The target was a phage tail terminator protein: MEINNAIRKQVVADLKAGLVDETGESIIATFFNGNPRYIAVPEFEAEENDTDIPAISVSLSEGQCVEEDFEEITWRSDLTIRIYLVADNNTEQELDALGEEVRKIITKHYTANGLLGLCNRQSFGYGQDEEQPWGTLDLVFTIEYTEEV

The starting binder was an antibody Fv: VH: DVQLQESGPSLVKPSQTLSLTCSVTGDSVTRDYWSWIRKFPGNRLEYMGYVSSKGKTLYNPSLKSRISITRDTSKNQYYLDLNSVTTEDTATYYCANLLRNYWGQGTLVTVSA VL: DIVLTQSPATLSVTPGNSVSLSCRASQSVKNQLHWYQQKSHESPRLLIKYAALLRSGIPSRFRGRGRGTRFRLSINSVETEDFGMYFCQQIKKRLYTFGGGTKLEIK

Here is the predicted structure of the unmutated complex.
């Protein structure tokens, strides 16, 4: 759906602009538009480590039509911003620090440059894959948006 | 919690082989990459090499002909062997998983006649 | 291989003053650079990950910045427990390398 791609692109752009150090350089190595199939971690068999970490993915799910007329459809969806770090003894506290910076950008007034009519906090969750070297923090928002039929 | 602990002799004679063991608890040596690092008396750090989750190794070229890093997955340990040591190999030796920032406490090995 | 050059080699400072330490890479490491502190008789302590991410439990007076080939570690209002060795480390190439270190000492 073009509207969903446009929303993900705009959220990625806004996170890129806000997650920077004092010189304007990004503190995130990789942003994904949608859920990645693969996240590169340090690979010692290769000549160089082309790691994606720290990474952020932006995805949409659970889209429901909440209003429709002859001209427009209003969708309600889950916007998930997932933060990836290498798992270690301090992973949750470091995920919390990055999550706080994301929350300063994706506020209750966030509109994704006018694409969203609603952006509310819904939930959060921590994850750690026992087979993968990273831990995650999901920040989930309920969003509403309208597209022309 | 993950803990790494170095063990082995504190004194080695020149021309002998320096052999150290890293015992790992709280994680498995079959995952990630497991490294040896040493700190010389002048506070210079040298990355020596690793053994990978698949048992493959990478060695610092300055040590390539003298170094061997191996593991024993049944004991959850990995090892450093440094052949033909000289007094210039006197250092504090650390085992580490640098991906996850796990470090042992370090063990001082002195090479002297 | 990637050579990391730290400067100055020694930095003398009165507690309460601010300092900045430099690390320069011989080729781009993107953001793949860590900063460590090492005090006498201790293992290296990770301060900063990926050039700019402060390790949990590290005081906010520590700050990292940089990308590519030039990196800096700043310490605002140095405290007496901050004296010791500081190392940068690149993780871009599979053969990791450390900088030569900066010794931070009391003036």
């Amino acid at each position: 759906m073009e509207i969903n791609n446009a929303i993900r692109k705009q959220v990625v752009a806004d996170l890129k602009a806000g997650l920077v150090d004092e010189t304007g350089e990004s503190i995130i190595a990789t942003f994904f538009n949608g859920n990645p199939r693969y996240i590169a971690v340090p690979e010692f068999e290769a000549e160089e480590n082309d790691t994606d970490i720290p990474a952020i993915s932006v995805s949409l799910s659970e889209g429901q039509c909440v209003e429709e007329d002859f001209e427009e459809i209003t969708w309600r969806s889950d916007l998930t911003i997932r933060i990836y770090l290498v798992a270690d003894n301090n992973t949750e506290q470091e995920l919390d620090a990055l999550g706080e910076e994301v929350r300063k950008i994706i506020t209750k007034h966030y509109t994704a440059n006018g694409l969203l009519g609603l952006c509310n906090r819904q939930s959060f969750g921590y994850g750690q894959d026992e087979e993968q070297p990273w831990g995650t923090l999901d920040l989930v928002f309920t969003i509403e948006y309208t597209e022309e039929v | 919690d993950v803990q790494l602990q170095e063990s082995g002799p504190s004194l080695v004679k020149p021309s002998q082989t320096l052999s150290l063991t890293c015992s790992v608890t709280g994680d498995s040596v079959t995952r990630d990459y497991w490294s040896w690092i040493r700190k010389f008396p002048g506070n210079r750090l040298e990355y020596m090499g690793y053994v990978s989750s698949k048992g493959k190794t990478l060695y610092n070229p300055s040590l390539k002909s003298r170094i061997s890093i191996t593991r024993d997955t049944s004991k959850n340990q990995y090892y450093l062997d440094l052949n033909s040591v000289t007094t210039e190999d006197t250092a504090t030796y650390y085992c580490a998983n640098l991906l996850r920032n796990y470090w042992g406490q370090g063990t001082l090995v002195t090479v002297s006649a | 291989d990637i050579v990391l050059t730290q400067s100055p080699a020694t930095l003398s400072v009165t507690p309460g003053n601010s300092v900045s330490l430099s690390c320069r890479a011989s080729q781009s490491v993107k953001n793949q650079l860590h900063w460590y502190q090492q005090k006498s008789h201790e293992s290296p302590r990770l301060l900063i990950k990926y050039a700019a991410l402060l390790r949990s439990g590290i005081p906010s007076r520590f700050r990292g910045r940089g990308r590519g080939t030039r990196f800096r570690l700043s310490i605002n209002s140095v405290e007496t427990e901050d004296f010791g060795m500081y190392f940068c480390q690149q993780i871009k190439k599979r053969l990791y390398t450390f900088g030569g270190g900066t010794k931070l000492e009391i003036k």

The site consisted mostly of loops, including an acidic stretch from target E43 to D52. Residues were numbered sequentially along each chain, not by an antibody scheme. Every structure and outcome here was predicted, and none was measured.

## Mutant 1

Light N31->Q lengthened an amide in CDR-L1. The starting Fv, the first working design, had no reliable pose, so the asparagine's contacts were unknown. The binder with this swap was predicted to underperform it. The mutant could not be placed reliably either, leaving the decline unexplained.

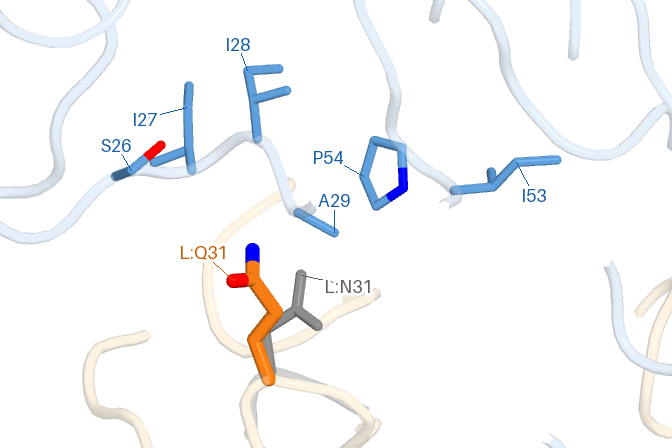
Light N31->Q with target S26 to A29, I53 and P54, showing the old side chain in gray, the new in orange and the target in blue. Each close-up shows one of several predicted models, with close polar atoms joined by dashes; only those that persist from model to model count as bonds in the text.

## Mutant 2

Light L53->G removed a CDR-L2 side chain whose partners were likewise unknown. The computed effect on binding, judged against the working design, was a reduction. The pose stayed too uncertain to suggest why.

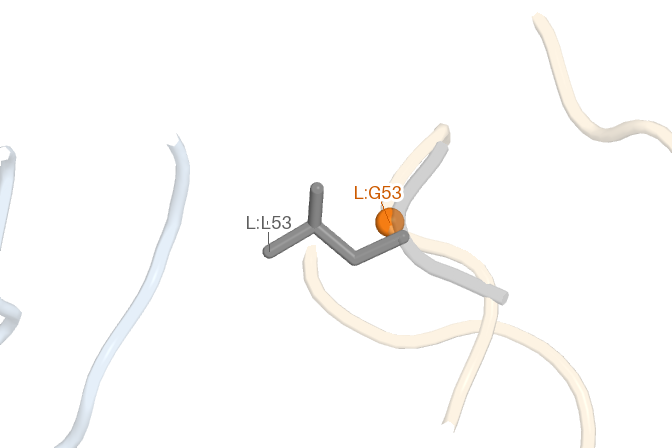
Light L53->G, with the old binder overlaid on the new pose and no target residue near enough to draw.

## Mutant 3

Heavy Y50->I + light N31->Q + light S56->A changed CDR-H2, CDR-L1 and CDR-L2, where no contacts could yet be assigned. Carrying these swaps, the modelled complex appeared far more stable, and this became the working design.

Heavy I50 packed against target F44. Light A56 lay against target N90, Q93 and E94, its backbone hydrogen-bonding to E94, while light Q31 only grazed target A29, T51 and I53. Better nonpolar packing may have helped. The glutamine had hurt on its own, but no single swap could be credited.

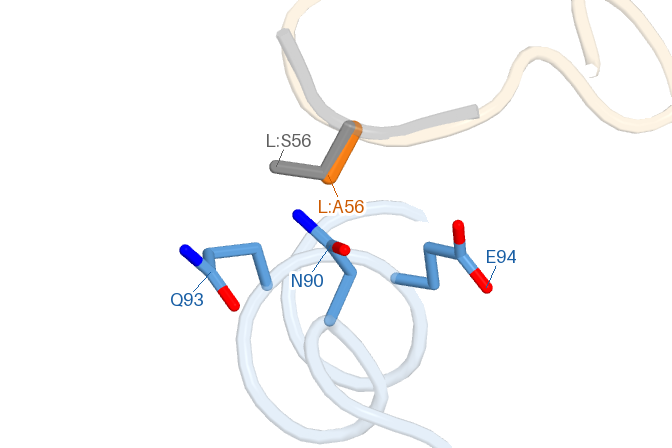
Light S56->A with target N90, Q93 and E94.

## Mutant 4

Heavy Y33->I + heavy Y102->L replaced a CDR-H1 ring resting on target E43, F44 and E45 and a CDR-H3 ring resting on target N89. The pair made predicted binding weaker. Heavy I33 kept only target F44, and heavy L102 hardly reached N89. Heavy L99 also lost target P42 and V86. The smaller side chains probably covered less surface.

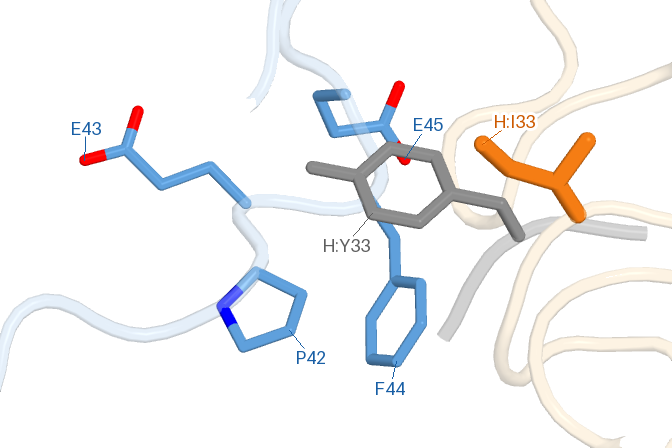
Heavy Y33->I with target P42 to E45.

## Mutant 5

Light I91->L + light Y96->F altered CDR-L3, where the isoleucine had brushed target N49 and the tyrosine had packed against target F44. This binder was predicted to outbind the working design, and both swaps were kept.

Light L91 and F96 now both met target F44, and the leucine's backbone hydrogen-bonded to target N49. Light R65 and G66 also reached target D21. A snugger hydrophobic pocket around the target's phenyl ring was a plausible reason.

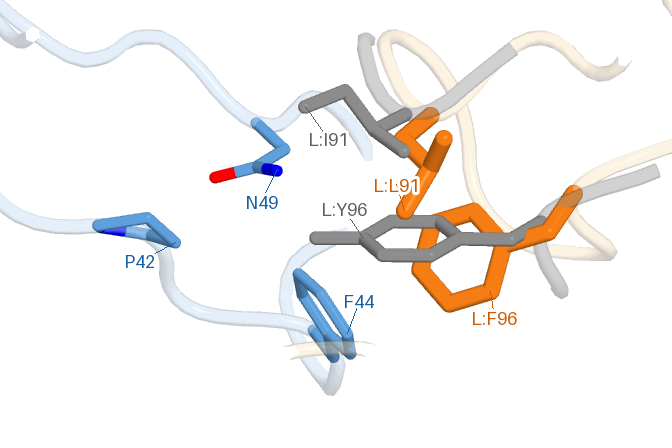
Light I91->L + light Y96->F with target P42, F44 and N49.

## Mutant 6

Heavy S52->P + light R94->G changed a CDR-H2 serine grazing target E45 and a CDR-L3 arginine holding target E47 through packing and a backbone-to-backbone hydrogen bond. The predicted effect on binding was a large reduction. Heavy P52 made no lasting contact, light G94 only skimmed target F44 and N49, and heavy L99 and light L91 both came off F44. Rigid proline or flexible glycine may have reshaped its loop.

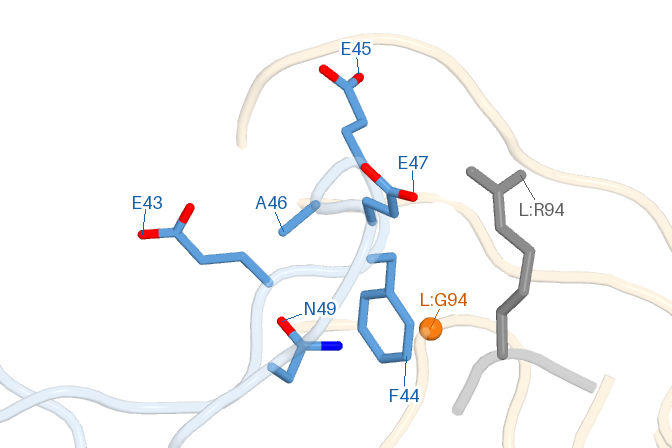
Light R94->G with target E43 to E47 and N49.

## Mutant 7

The swaps were light A56->S + light L91->S + light K92->R. The alanine had touched target N90, Q93 and E94, and the leucine target F44 and N49. The CDR-L3 lysine had formed salt bridges with target E48 and D50. The modelled complex appeared less stable than with the working design.

Light R92 preserved both bridges, but light S56 packed only against target Q93, and light S91 lost target F44. Trading nonpolar packing for serines seemed the likelier cost.

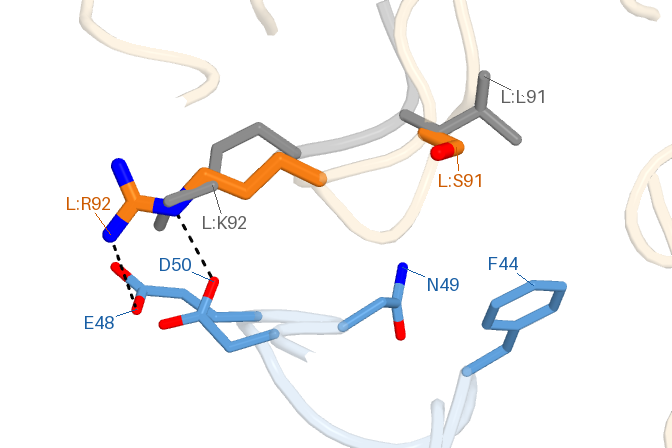
Light L91->S + light K92->R with target F44, E48, N49 and D50.

## Mutant 8

Heavy S52->H enlarged the serine at the edge of target E45. It made computed binding weaker. The histidine still scarcely met E45. Heavy L58 gained target F44, but heavy L99 and light L91 lost it, and light R94 lost its backbone bond to target E47. As with proline here, the target loop may have been unseated.

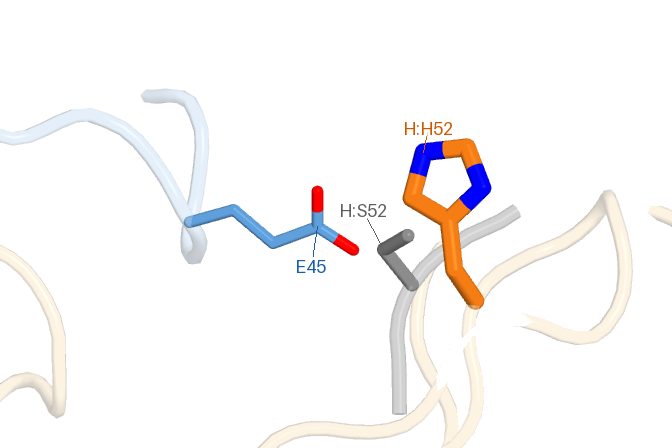
Heavy S52->H with target E45.

## Mutant 9

Light L53->W replaced a leucine nestled against target I27, P54 and L98. The binder with tryptophan was predicted to underperform the working design by a wide margin. No dependable pose remained, so crowding of this hydrophobic patch by the indole was only a guess.

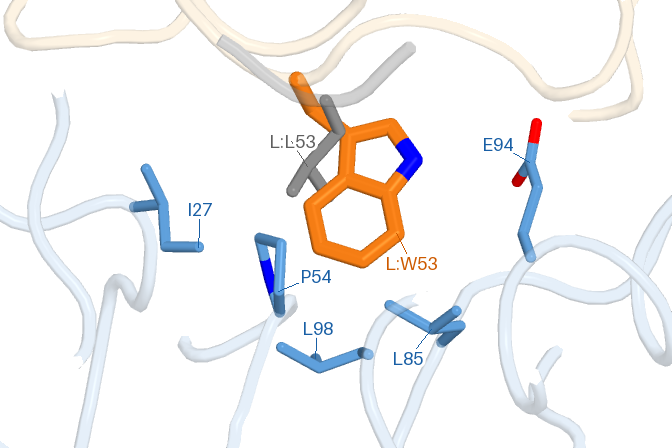
Light L53->W with target I27, P54, L85, E94 and L98.

## Mutant 10

Heavy Y33->H + light K30->H replaced the tyrosine that covered target E43 to E45 and hydrogen-bonded to the F44 backbone, along with a CDR-L1 lysine bridging to target D50. The expected effect on binding was a reduction. Heavy H33 retained only packing with target F44, and light H30 hardly touched D50. Histidine, shorter and mostly uncharged, probably filled neither role.

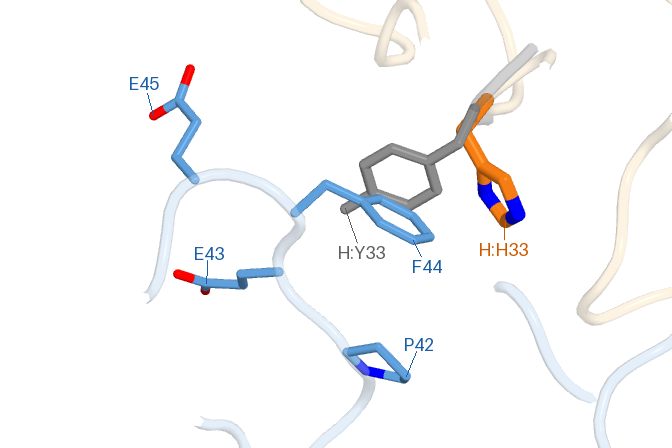
Heavy Y33->H with target P42 to E45.

## Mutant 11

Heavy R100->I + light R55->S removed two arginines. The first, in CDR-H3, had hydrogen-bonded to the target A87 backbone and leaned on P133. The second, in CDR-L2, had bridged to target D88 and E94. The modelled complex appeared about as stable as before, and the working design stood.

Heavy I100 packed against target D88 and N89, while light S55 only brushed E94. New hydrogen bonds from light Q31, Q32 and K92 to target T51 and N49 may have offset the losses.

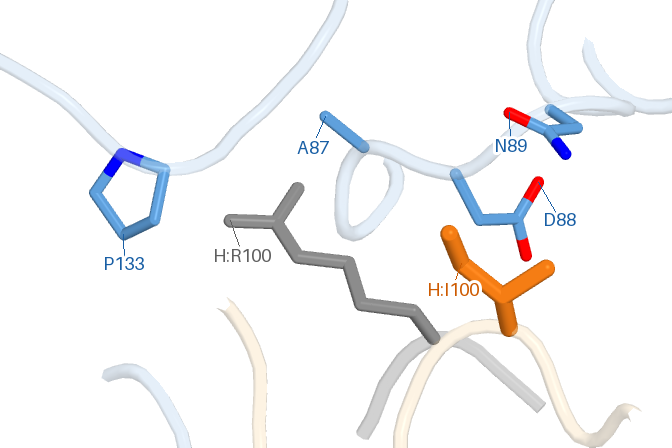
Heavy R100->I with target A87, D88, N89 and P133.

## Mutant 12

Heavy K56->I + light L95->P changed a CDR-H2 lysine grazing target E45 and a CDR-L3 leucine with no persistent contact. The pair made predicted binding stronger and was carried forward.

Neither position gained contacts, so any effect was probably indirect. Heavy S52 now packed against target E45, and light Y50 against target I53. Proline might have steadied CDR-L3, but the swaps were not tested separately.

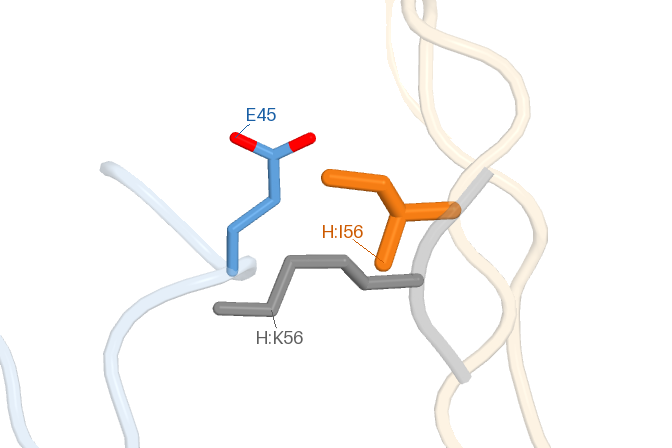
Heavy K56->I with target E45.

## Mutant 13

Light K49->S shortened a framework residue that had formed salt bridges with target D88 and E94. The binder with serine was predicted to outbind the working design and replaced it.

The serine made no steady contact, but heavy D1 and V2 reached target N89, and heavy Y102 met D88. With light R55 serving the same two acids, the lysine may have been redundant, and its removal perhaps let the heavy chain settle closer.

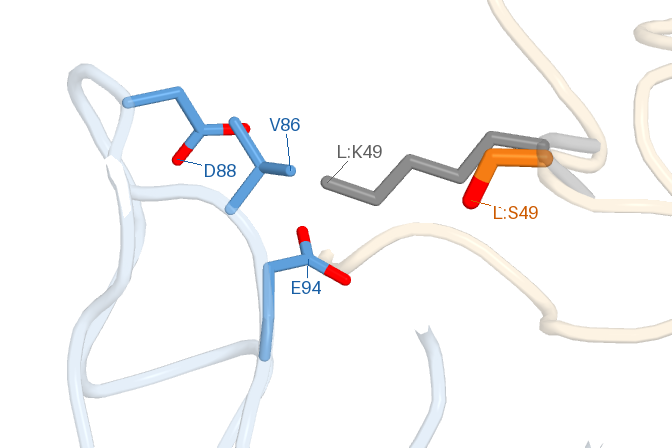
Light K49->S with target V86, D88 and E94.

## Mutant 14

Heavy L99->K + light A52->T changed a CDR-H3 leucine seated on target P42, F44 and V86 and a CDR-L2 alanine against target I27. The computed effect on binding was a large reduction. The pose became unreliable. Burying a charge among nonpolar residues was a likely cause, though the bulkier threonine could have contributed.

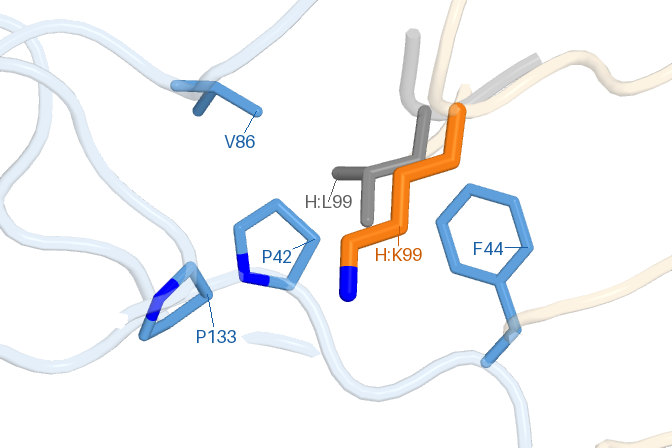
Heavy L99->K with target P42, F44, V86 and P133.

## The final design and its interface

Mutant 13 was the best overall, with a confident modelled interface and far better predicted binding than the start. It carried heavy Y50->I + K56->I and light N31->Q + K49->S + S56->A + I91->L + L95->P + Y96->F.

Its sequence was: VH: DVQLQESGPSLVKPSQTLSLTCSVTGDSVTRDYWSWIRKFPGNRLEYMGIVSSKGITLYNPSLKSRISITRDTSKNQYYLDLNSVTTEDTATYYCANLLRNYWGQGTLVTVSA VL: DIVLTQSPATLSVTPGNSVSLSCRASQSVKQQLHWYQQKSHESPRLLISYAALLRAGIPSRFRGRGRGTRFRLSINSVETEDFGMYFCQQLKKRPFTFGGGTKLEIK

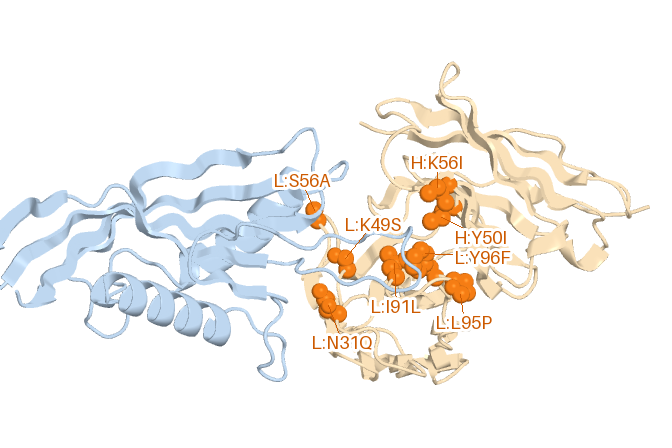
The final complex, with the target pale blue, the binder pale orange and the changed side chains as orange spheres.

The predictions favored enclosing target F44 with hydrophobic side chains at heavy I50, heavy L99, light L91 and light F96, plus a tyrosine at heavy 33 that both packed and hydrogen-bonded. Modest nonpolar residues suited light 52 and 53 beside target I27, and light 56 beside target Q93. Along the acidic loop, the favored design had positive charges at light 30 and 92, backbone pairing through light R94, and a small serine at heavy 52.

The predictions argued against added bulk at heavy 52 or light 53 and, from combined swaps only, against charge at heavy 99, serine at light 91 or glycine at light 94. Not every salt bridge was worth keeping on this acidic target: at light 49, serine was favored over a bridging lysine.